Designing a nanobody against a glycolipid transfer protein domain

A tryptophan, with a leucine and a valine following it along a helix, marks the binding site on this target, a glycolipid transfer protein domain-containing protein from Pleocyemata. Nearby helices add more nonpolar side chains and several charged ones. All structures and binding effects described here are computed estimates that experiments would have to confirm.

The target sequence is: MSEESDHIPNFFSQLTPVFPTVTEDGKIETVQFLEAGKAFIQIYDQLGTAFYVVKKDMLGNIEKLYKTYSKSPEKYKFLNDLISEERNDPSIYAVDALLWLKRALEFTVHFMNGICSEFEKSESFDKLDHLATEAYNSTLKIYHMWLVQNVFKVVVKSVPNRTNLVKALYFGSPGPEEALYRDVRSYVQRLEKNLAVIVQMYDEWGLNSDKRV

The starting nanobody is: DVQLVESGGGLVNPGGSLRLSCAASGRTSSDDIMGWFRQAPGKEREFVVAILGEIPLSDAVSLEGRFTISRDNAKNTVYLQINSLRPEDTAVYYCASHGLLLYGDPEGPEDQQYWGQGTLVTVSS

The two are predicted to dock like this:
């Protein structure tokens, strides 16, 4: 009996396209990254209505990067080359869009990893808001001013409990948690390779910003 | 630039109700985050409620559901309905707006957060 005959489809197992494989010379294909980003942010439809604003903001940064890409598709085939050229733009439009998109993806990765880790340690609670709060504090909080921090405190409390999230990720039906978390881990690890490239590139080129919103 | 003007403050009796208004003008969007904060004398400013698009956000436990935000996009105005007023609700109430949650803006993130001058609510004892 193959493992495929026991697998129940879930949000992460059906998500397409996947994030690109980093090339041998350390580059990320722009279109595949942006399309995978658009697919991935559909997760926010499952995290509560307050997360609609998060999804909209991330999509906005993806669309800014598409707009930039469209200026020179052949030149901007790789995200690294797009940023290398666009860092000379005084507006830093694309640089800023990718920086904030990366930060938001790091928040989501941190949250998803926390959900999996808590289950793996047999310490899983049904409430998930502490994991969303920790993810926020570890990723976005330092880049937010007091008004946004207060709004986010309420946004992170709106996450569903574990039981309801698992059901939502199985499209409204019960499904095996362990299999879901394996699929989450596999998907997130692929994204983490992309994020590592972006972090390294921003560090090397001095593109990070401490400006807060 | 965005300008925010609060109105509707005043003296009320305990148990009463009050409706505050915040009219926004300038470069605004129906997707802006709008919120109400308050500052009692000698206290730090604290969050009351916000609205993200059309989705109200509040810490209902700490405020016992007495504070309700609503938005009229046609008038570019948010409202704060305060019910069952108590003396500890006495404060200056500030409207605030923010155009971004997760985006850097080339125009600068400091220019994306705006505050009104405040309106005083006094609950008599």
């Amino acid at each position: 009996m193959s493992e495929e005959s026991d697998h129940i489809p879930n949000f992460f197992s059906q998500l397409t396209p996947v994030f690109p494989t980093v090339t041998e010379d350390g580059k990320i294909e722009t279109v595949q990254f942006l399309e995978a980003g658009k697919a991935f942010i559909q997760i926010y439809d499952q995290l509560g209505t307050a997360f609609y604003v998060v999804k909209k903001d991330m999509l906005g940064n993806i669309e800014k990067l598409y707009k930039t890409y469209s200026k020179s598709p052949e030149k901007y085939k790789f995200l690294n080359d797009l940023i290398s050229e666009e860092r000379n733009d005084p507006s830093i439009y694309a640089v800023d869009a990718l920086l904030w998109l990366k930060r938001a993806l790091e928040f989501t990765v941190h949250f998803m990893n926390g959900i999996c880790s808590e289950f793996e340690k047999s310490e899983s609670f049904d409430k998930l808001d502490h994991l969303a709060t920790e993810a926020y504090n570890s990723t976005l909080k330092i880049y937010h001013m007091w008004l946004v921090q207060n709004v986010f405190k309420v946004v992170v409390k709106s996450v569903p409990n574990r039981t309801n999230l698992v059901k939502a990720l199985y499209f409204g039906s019960p499904g095996p948690e362990e299999a879901l978390y394996r699929d989450v881990r596999s998907y997130v690890q692929r994204l983490e390779k992309n994020l590592a490239v972006i972090v390294q590139m921003y560090d090397e080129w001095g593109l990070n910003s401490d400006k807060r919103v | 630039d965005v300008q925010l003007v609060e109105s509707g403050g005043g003296l009320v009796n305990p148990g009463g109700s009050l409706r505050l208004s915040c009219a926004a003008s300038g470069r605004t969007s129906s997707d802006d985050i709008m919120g109400w904060f308050r500052q009692a004398p000698g206290k730090e400013r604290e969050f009351v409620v916000a609205i993200l698009g059309e989705i109200p956000l509040s810490d209902a436990v700490s405020l016992e559901g007495r504070f309700t935000i609503s938005r009229d996009n046609a008038k570019n105005t948010v409202y704060l309905q305060i019910n069952s007023l108590r003396p500890e609700d006495t404060a200056v109430y500030y409207c605030a707006s923010h155009g971004l949650l997760l985006y850097g803006d080339p125009e600068g993130p400091e220019d994306q957060q705006y505050w009104g001058q405040g309106t005083l609510v006094t609950v008599s004892s």

Residues are numbered sequentially along each chain, not by an antibody scheme. At the start, the nanobody's framework residues Phe37, Arg45 and Trp115 lie against the target's Trp146, while its three loops, CDR1, CDR2 and CDR3, reach across the surrounding surface. Each mutant is compared with the parent, meaning the best design so far.

What follows from D59M/S97L, in CDR2 and CDR3? The mutant is predicted to bind more weakly. The binder's Asp59 forms a salt bridge with target Lys157, whereas the uncharged methionine only grazes target Val154. Position 97 remains at the fringe of target Leu147, and binder Gln112 gains a contact with target Val213 as Trp115 loses Leu147. The missing ion pair is a plausible cost, though it is not tested alone.

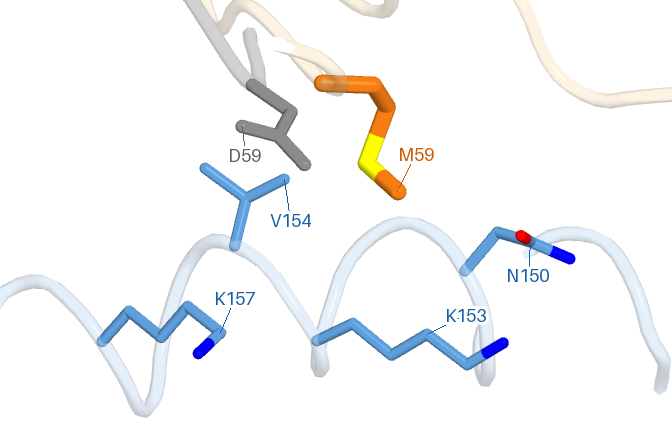
D59M near target Val154 and Lys157, with the old side chain in gray, the new one in orange and target residues in blue. Each close-up shows one of several predicted models, with close polar atoms joined by dashes; the description keeps to bonds found in a majority of the models.

How does I33R in CDR1 fare? It is predicted to be severely damaging. The parent's Ile33 rests on target Val151, but with arginine the model finds no reliable binding arrangement. A long, charged side chain probably fits badly on this nonpolar patch, where it would shed water without finding a countercharge.

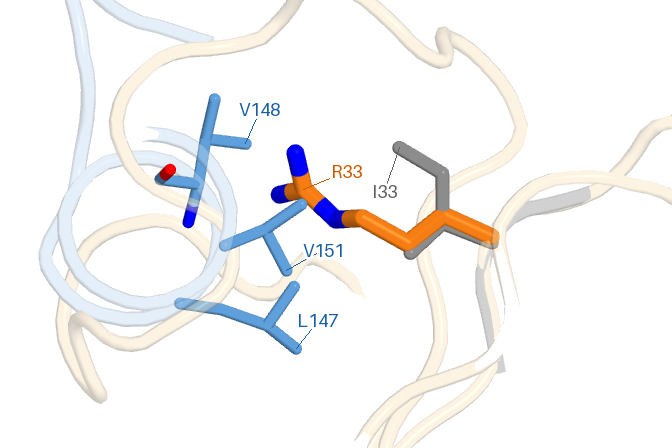
I33R laid onto the parent's pose, beside target Leu147, Val148 and Val151.

What about S97R/L102M, both in CDR3? The pair is predicted to be tolerated, with no clear gain, so the parent stays. The binder's Arg97 makes no lasting contact with the target. Met102 keeps the leucine's packing against target Asp57 and also reaches Trp100, suggesting that one sizeable nonpolar side chain can stand in for another here.

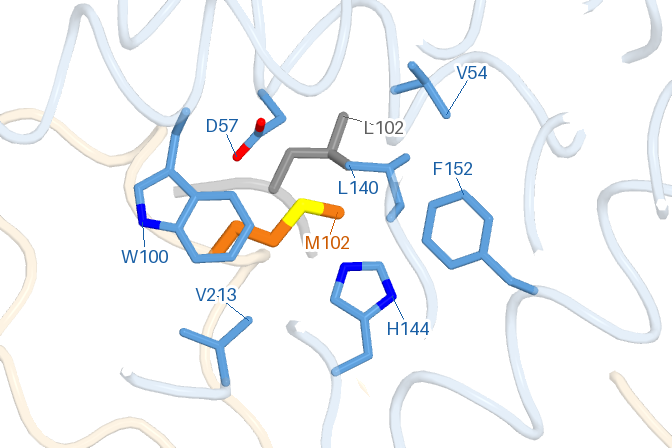
L102M with target residues including Asp57, Trp100 and Phe152.

What does L57W/S58P do in CDR2? It is predicted to destabilize the complex. Where the binder's Leu57 lies on target Val154, tryptophan spreads over Ala50, Val53, Val154 and Val155. Elsewhere, however, the binder loses Asp59's salt bridge to Lys157, Tyr103's packing on Asp57 and Trp115's on Leu147. Either the bulky ring or the proline's backbone restraint could be disturbing the fit.

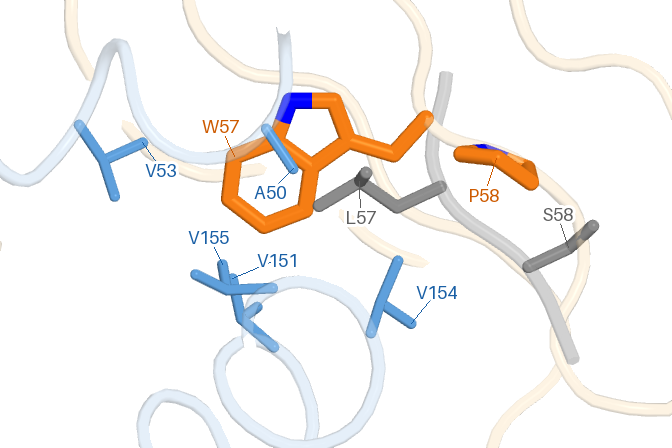
L57W/S58P beside target Ala50, Val53, Val151, Val154 and Val155.

How does D31M/P109I, in CDR1 and CDR3, compare? Predicted binding is essentially unchanged, and the parent is kept. The binder trades Asp31's salt bridge with target Lys56 for methionine packing on target Tyr52, while position 109 stays clear of the target. That salt bridge appears replaceable, perhaps because exposed ion pairs compete with water.

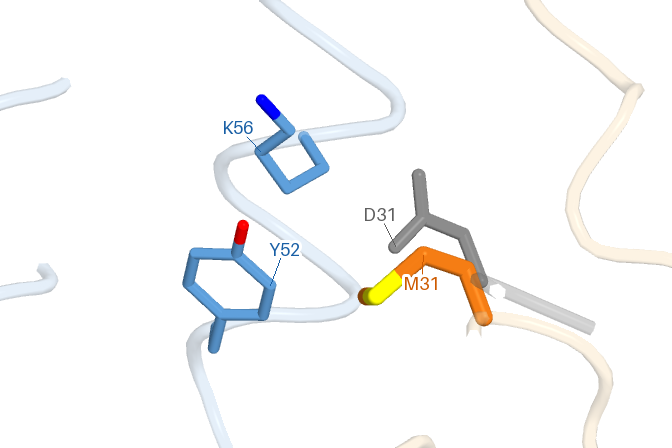
D31M near target Tyr52 and Lys56.

What is the effect of H98M/Q113L in CDR3? The combination is computed to be unfavorable. The binder's His98 touches target Leu147, Val148 and Val213, and methionine gives these up for Val151. Leu113 still meets target Leu147, but lacks glutamine's ability to hydrogen bond through its side chain. Either change could be responsible.

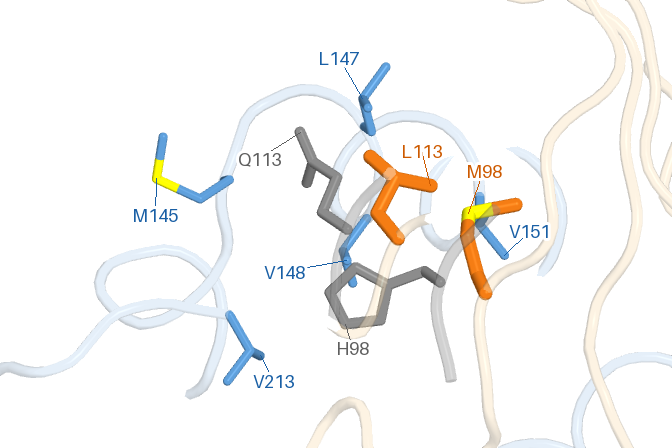
H98M/Q113L with target Met145, Leu147, Val148, Val151 and Val213.

And D31E/H98R, in CDR1 and CDR3? This mutant is predicted to bind more weakly than the parent. The binder's Glu31 preserves the salt bridge to target Lys56, and Arg98 keeps histidine's packing partners. Target Leu147 gains binder Ile33 and loses Trp115. These contacts do not explain the result, although placing arginine's charge among nonpolar residues may be costly.

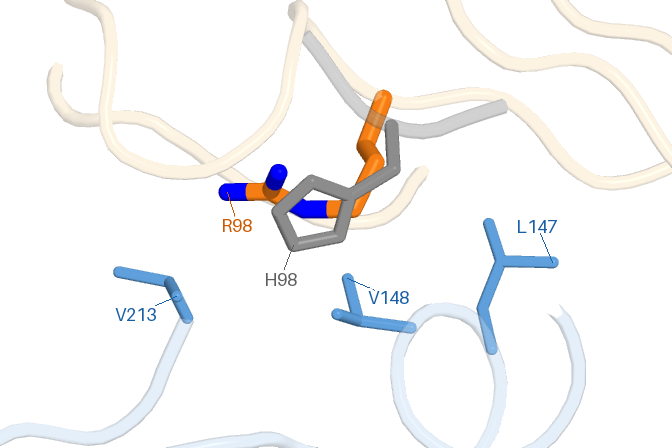
H98R beside target Leu147, Val148 and Val213.

Where does D31S/I33L/L101F, spanning CDR1 and CDR3, leave the design? It is predicted to be tolerated, without displacing the parent. The binder's Ser31 hydrogen bonds to target Lys56 in place of the salt bridge, Leu33 covers target Leu147 as well as Val151, and Phe101 settles on target Val53. Leucine retains the nonpolar character of position 33, which probably explains why it is accommodated.

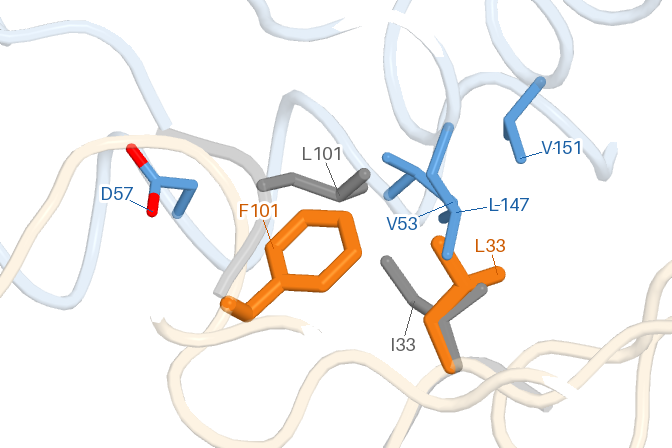
L101F and I33L near target Val53, Asp57, Leu147 and Val151, with the parent laid onto the new pose.

What happens with A96L/L101F in CDR3? The pair is predicted to be damaging. The binder's Leu96 contacts target Leu147 just as alanine does, and Phe101 now only brushes target Asp57 and Gly60. Binder Arg45, Phe47 and Asp59 lose their respective contacts with Trp146, Val154 and Lys157. Since L101F is tolerated in other company, crowding at position 96 is a reasonable but unproven explanation.

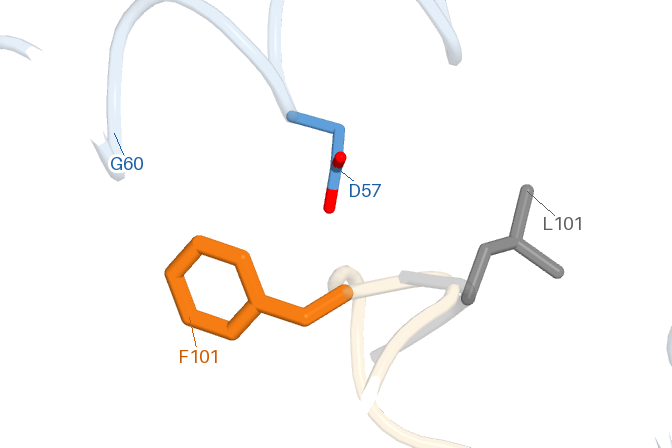
L101F near target Asp57 and Gly60, with the parent laid onto the new pose.

How does the target receive I33V/L52F, in CDR1 and CDR2? The computed effect is neutral, so the parent remains. The binder's shorter Val33 hardly reaches target Val151. Phe52 exchanges leucine's contact with Val151 for target Tyr52 and Lys56 while keeping Val53, and binder Leu57 loses Val154. Gains and losses in packing may cancel.

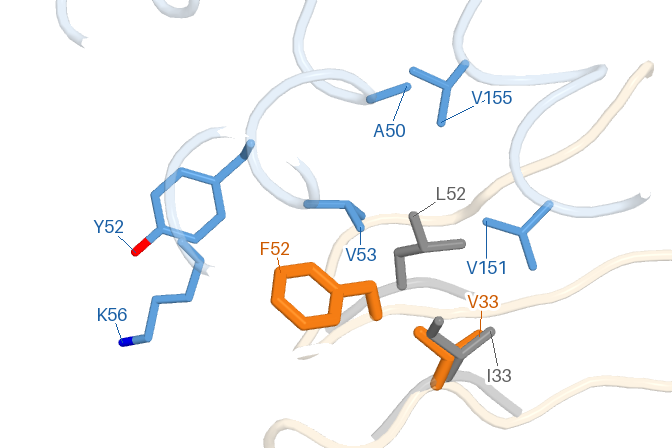
L52F and I33V with target residues including Tyr52, Val53, Lys56 and Val151.

What comes of L52Y/Q112D, in CDR2 and CDR3? The mutant is predicted to bind more tightly and becomes the parent. The binder's new Tyr52 lies against the target's Tyr52, Val53 and Lys56, where a flat ring with a polar tip suits the partly nonpolar surface. Binder Leu57 again loses Val154, and position 112 has no stable contact before or after. Tyrosine is the more visible contributor, but phenylalanine reaches the same residues without a net gain, so the credit stays with the pair.

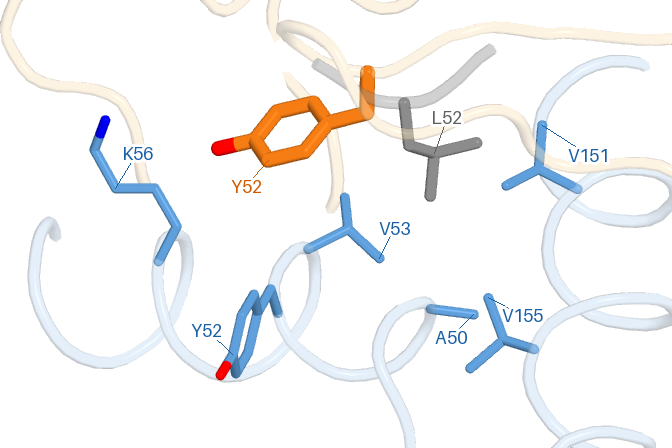
L52Y with target residues including Tyr52, Val53 and Lys56.

What does L102A/D112F in CDR3 do to this parent? It is predicted to destabilize the complex greatly, and no dependable pose emerges. In the parent, Leu102 packs against target Asp57, Leu140 and Phe152, a space that alanine is too small to fill. The phenylalanine also removes a negative charge and adds bulk, so the damage cannot be assigned to position 102 alone.

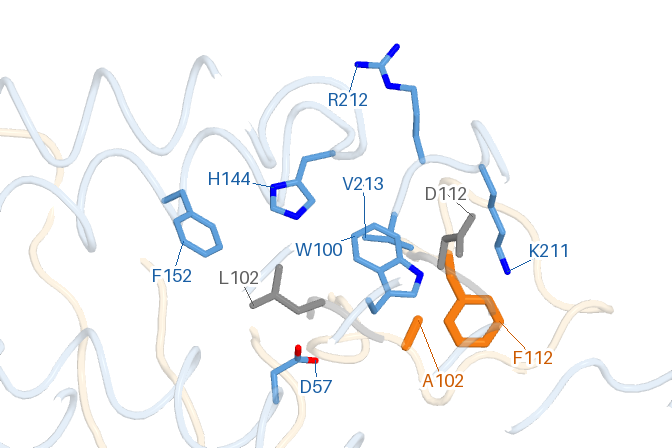
L102A/D112F laid onto the parent's pose, with target residues including Asp57, Phe152 and Lys211.

How about Y52L/L100T, in CDR2 and CDR3? Little changes in predicted binding, and the parent is retained. The binder's Leu52 holds only target Val53, but Thr100 gains a contact with target Asp57 and binder Leu57 recovers Val154. A backbone hydrogen bond to target Asp57 passes from binder Tyr103 to Leu101. The new contacts may offset the missing ring.

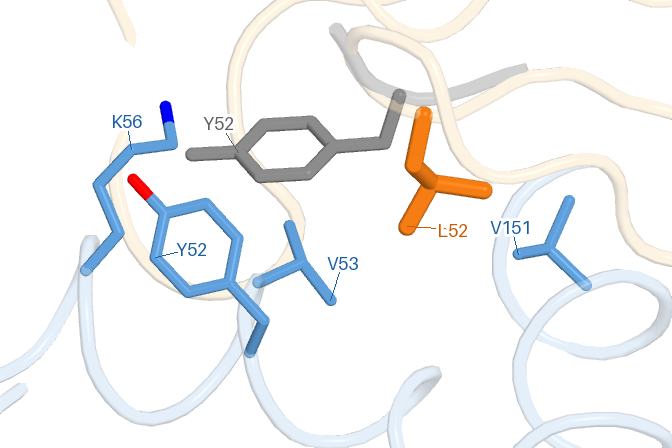
Y52L beside target Tyr52, Val53, Lys56 and Val151.

What is the outcome of L57F/L102F, in CDR2 and CDR3? It is predicted to be advantageous, and both changes are carried forward. The parent's Leu57 rests on target Ala50, while phenylalanine also covers Val53, Val151, Val154 and Val155. The binder's Phe102 keeps target Asp57 and Phe152 and swaps Leu140 for Val53 and Val148. Binder Ala96 and His98 lose Leu147 as Ile33 picks it up. Both rings probably bury more nonpolar surface, though their shares are unknown.

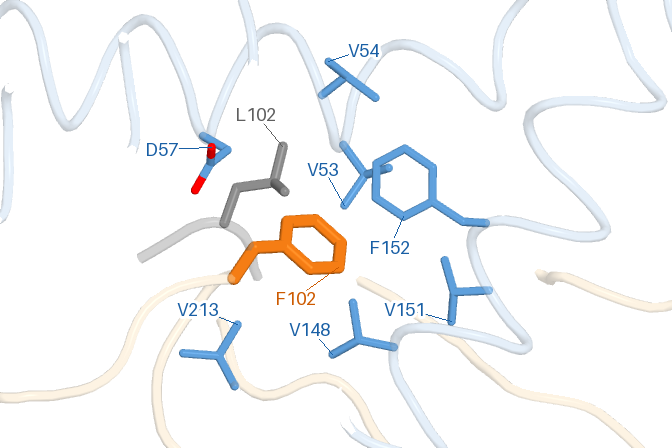
L102F among target residues including Val53, Asp57, Val148 and Phe152.

What does G104P in CDR3 bring? It is predicted to be tolerated but offers no clear benefit, and is not kept. The binder's Gly104 only skims the target, whereas proline packs on target Lys211, as binder Glu110 now does too. Contact with a flexible lysine on a loop may be worth little.

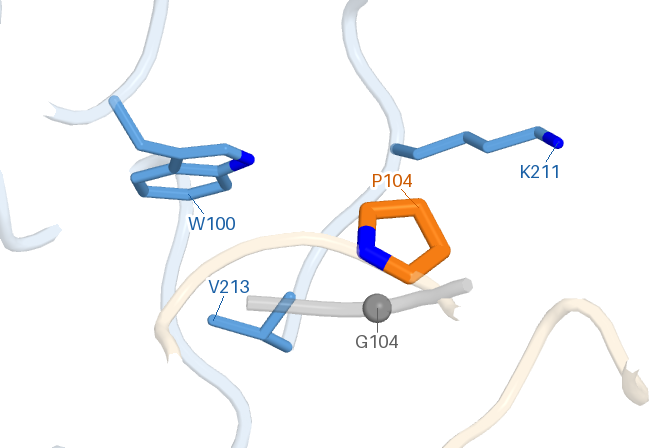
G104P near target Trp100, Lys211 and Val213.

How does E110A in CDR3 turn out? It is computed to be favorable, making this mutant the parent. The binder's Glu110 has only glancing contact with target Lys211 and Arg212, and alanine has no persistent contact at all. The interface therefore offers no direct explanation. Removing one charge from an acidic stretch might ease repulsion within the loop.

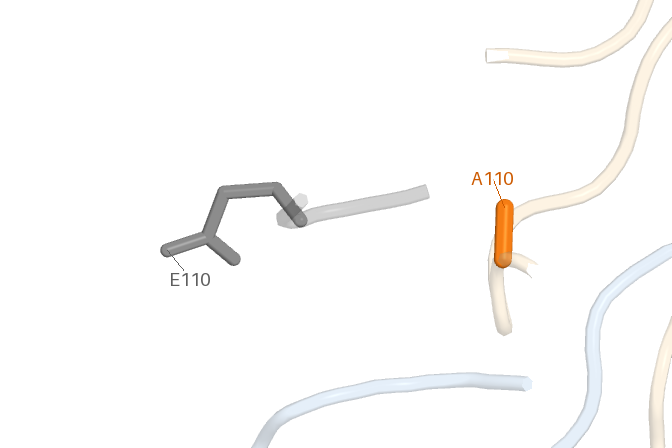
E110A with the parent laid onto the new pose, and no target residue close enough to be drawn.

What results from H98A/D111P/Q113E, all in CDR3? The trio is predicted to stabilize the complex and is adopted. The binder's Ala98 gives up histidine's packing on target Val148 and Val213, and Pro111 forfeits a salt bridge with target Lys211. Glu113 keeps glutamine's hydrogen bonds to the backbone of target Trp146 and Leu147, and adds packing on Trp146. A carboxylate accepts hydrogen bonds well from backbone amides, and proline may steady the loop, but no change is isolated.

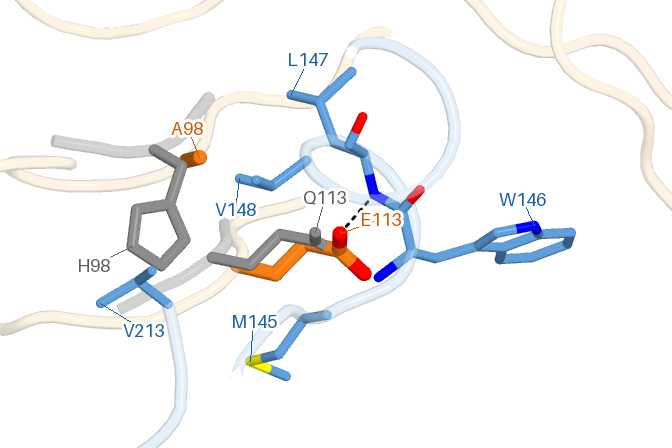
Q113E and H98A with target Met145, Trp146, Leu147, Val148 and Val213.

What is the effect of Y52T in CDR2? The mutant is predicted to bind more weakly and is set aside. Threonine retains target Val53 but loses the target's Tyr52 and Lys56, although binder Asp31 now packs on Lys56. This single change suggests that threonine is too short to cover the patch, even if leucine can manage with help from other contacts.

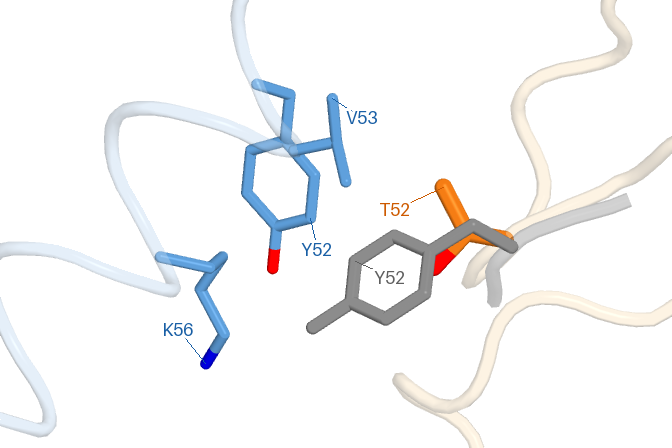
Y52T beside target Tyr52, Val53 and Lys56.

The best design carries L52Y/L57F/H98A/L102F/E110A/D111P/Q112D/Q113E. It is predicted to bind much more tightly than the starting nanobody, with a confidently modelled interface.

Its sequence is: DVQLVESGGGLVNPGGSLRLSCAASGRTSSDDIMGWFRQAPGKEREFVVAIYGEIPFSDAVSLEGRFTISRDNAKNTVYLQINSLRPEDTAVYYCASAGLLFYGDPEGPAPDEYWGQGTLVTVSS

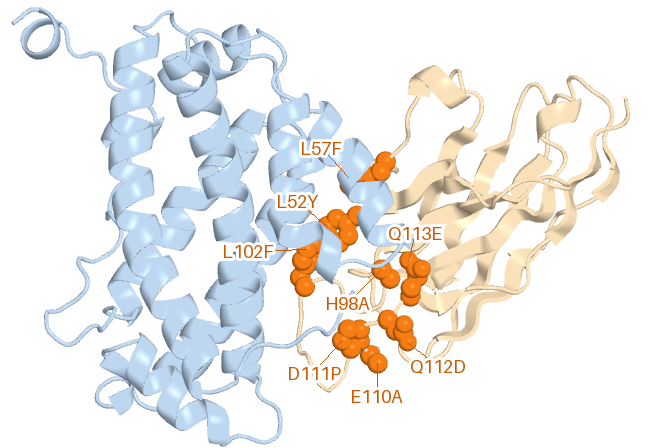
The final complex, with the target in pale blue, the binder in pale orange and side chains that differ from the start as orange spheres.

The predictions favor a binder that covers this target's nonpolar surface and satisfies the backbone beside Trp146. Framework Phe37, Arg45 and Trp115 stay against that tryptophan, and Glu113 hydrogen bonds to the backbone there and at target Leu147. Binder position 33, also beside Leu147, suits an aliphatic residue. In CDR2, the favored designs have tyrosine at 52, against target Tyr52, Val53 and Lys56, and phenylalanine at 57, across the valine-rich patch. Position 102 appears to need a sizeable nonpolar side chain, with its phenylalanine resting on target Asp57 in the final model. Alanine serves at 98 and 110, and the salt bridges from binder positions 31 and 111 appear dispensable.

The clearest changes to avoid are arginine at binder position 33 and threonine at 52, each computed to be unfavorable alone. Methionine at 59, leucine at 96, long side chains at 98, alanine at 102 and tryptophan at 57 with proline at 58 also deserve caution, though the evidence against them comes only from combined changes.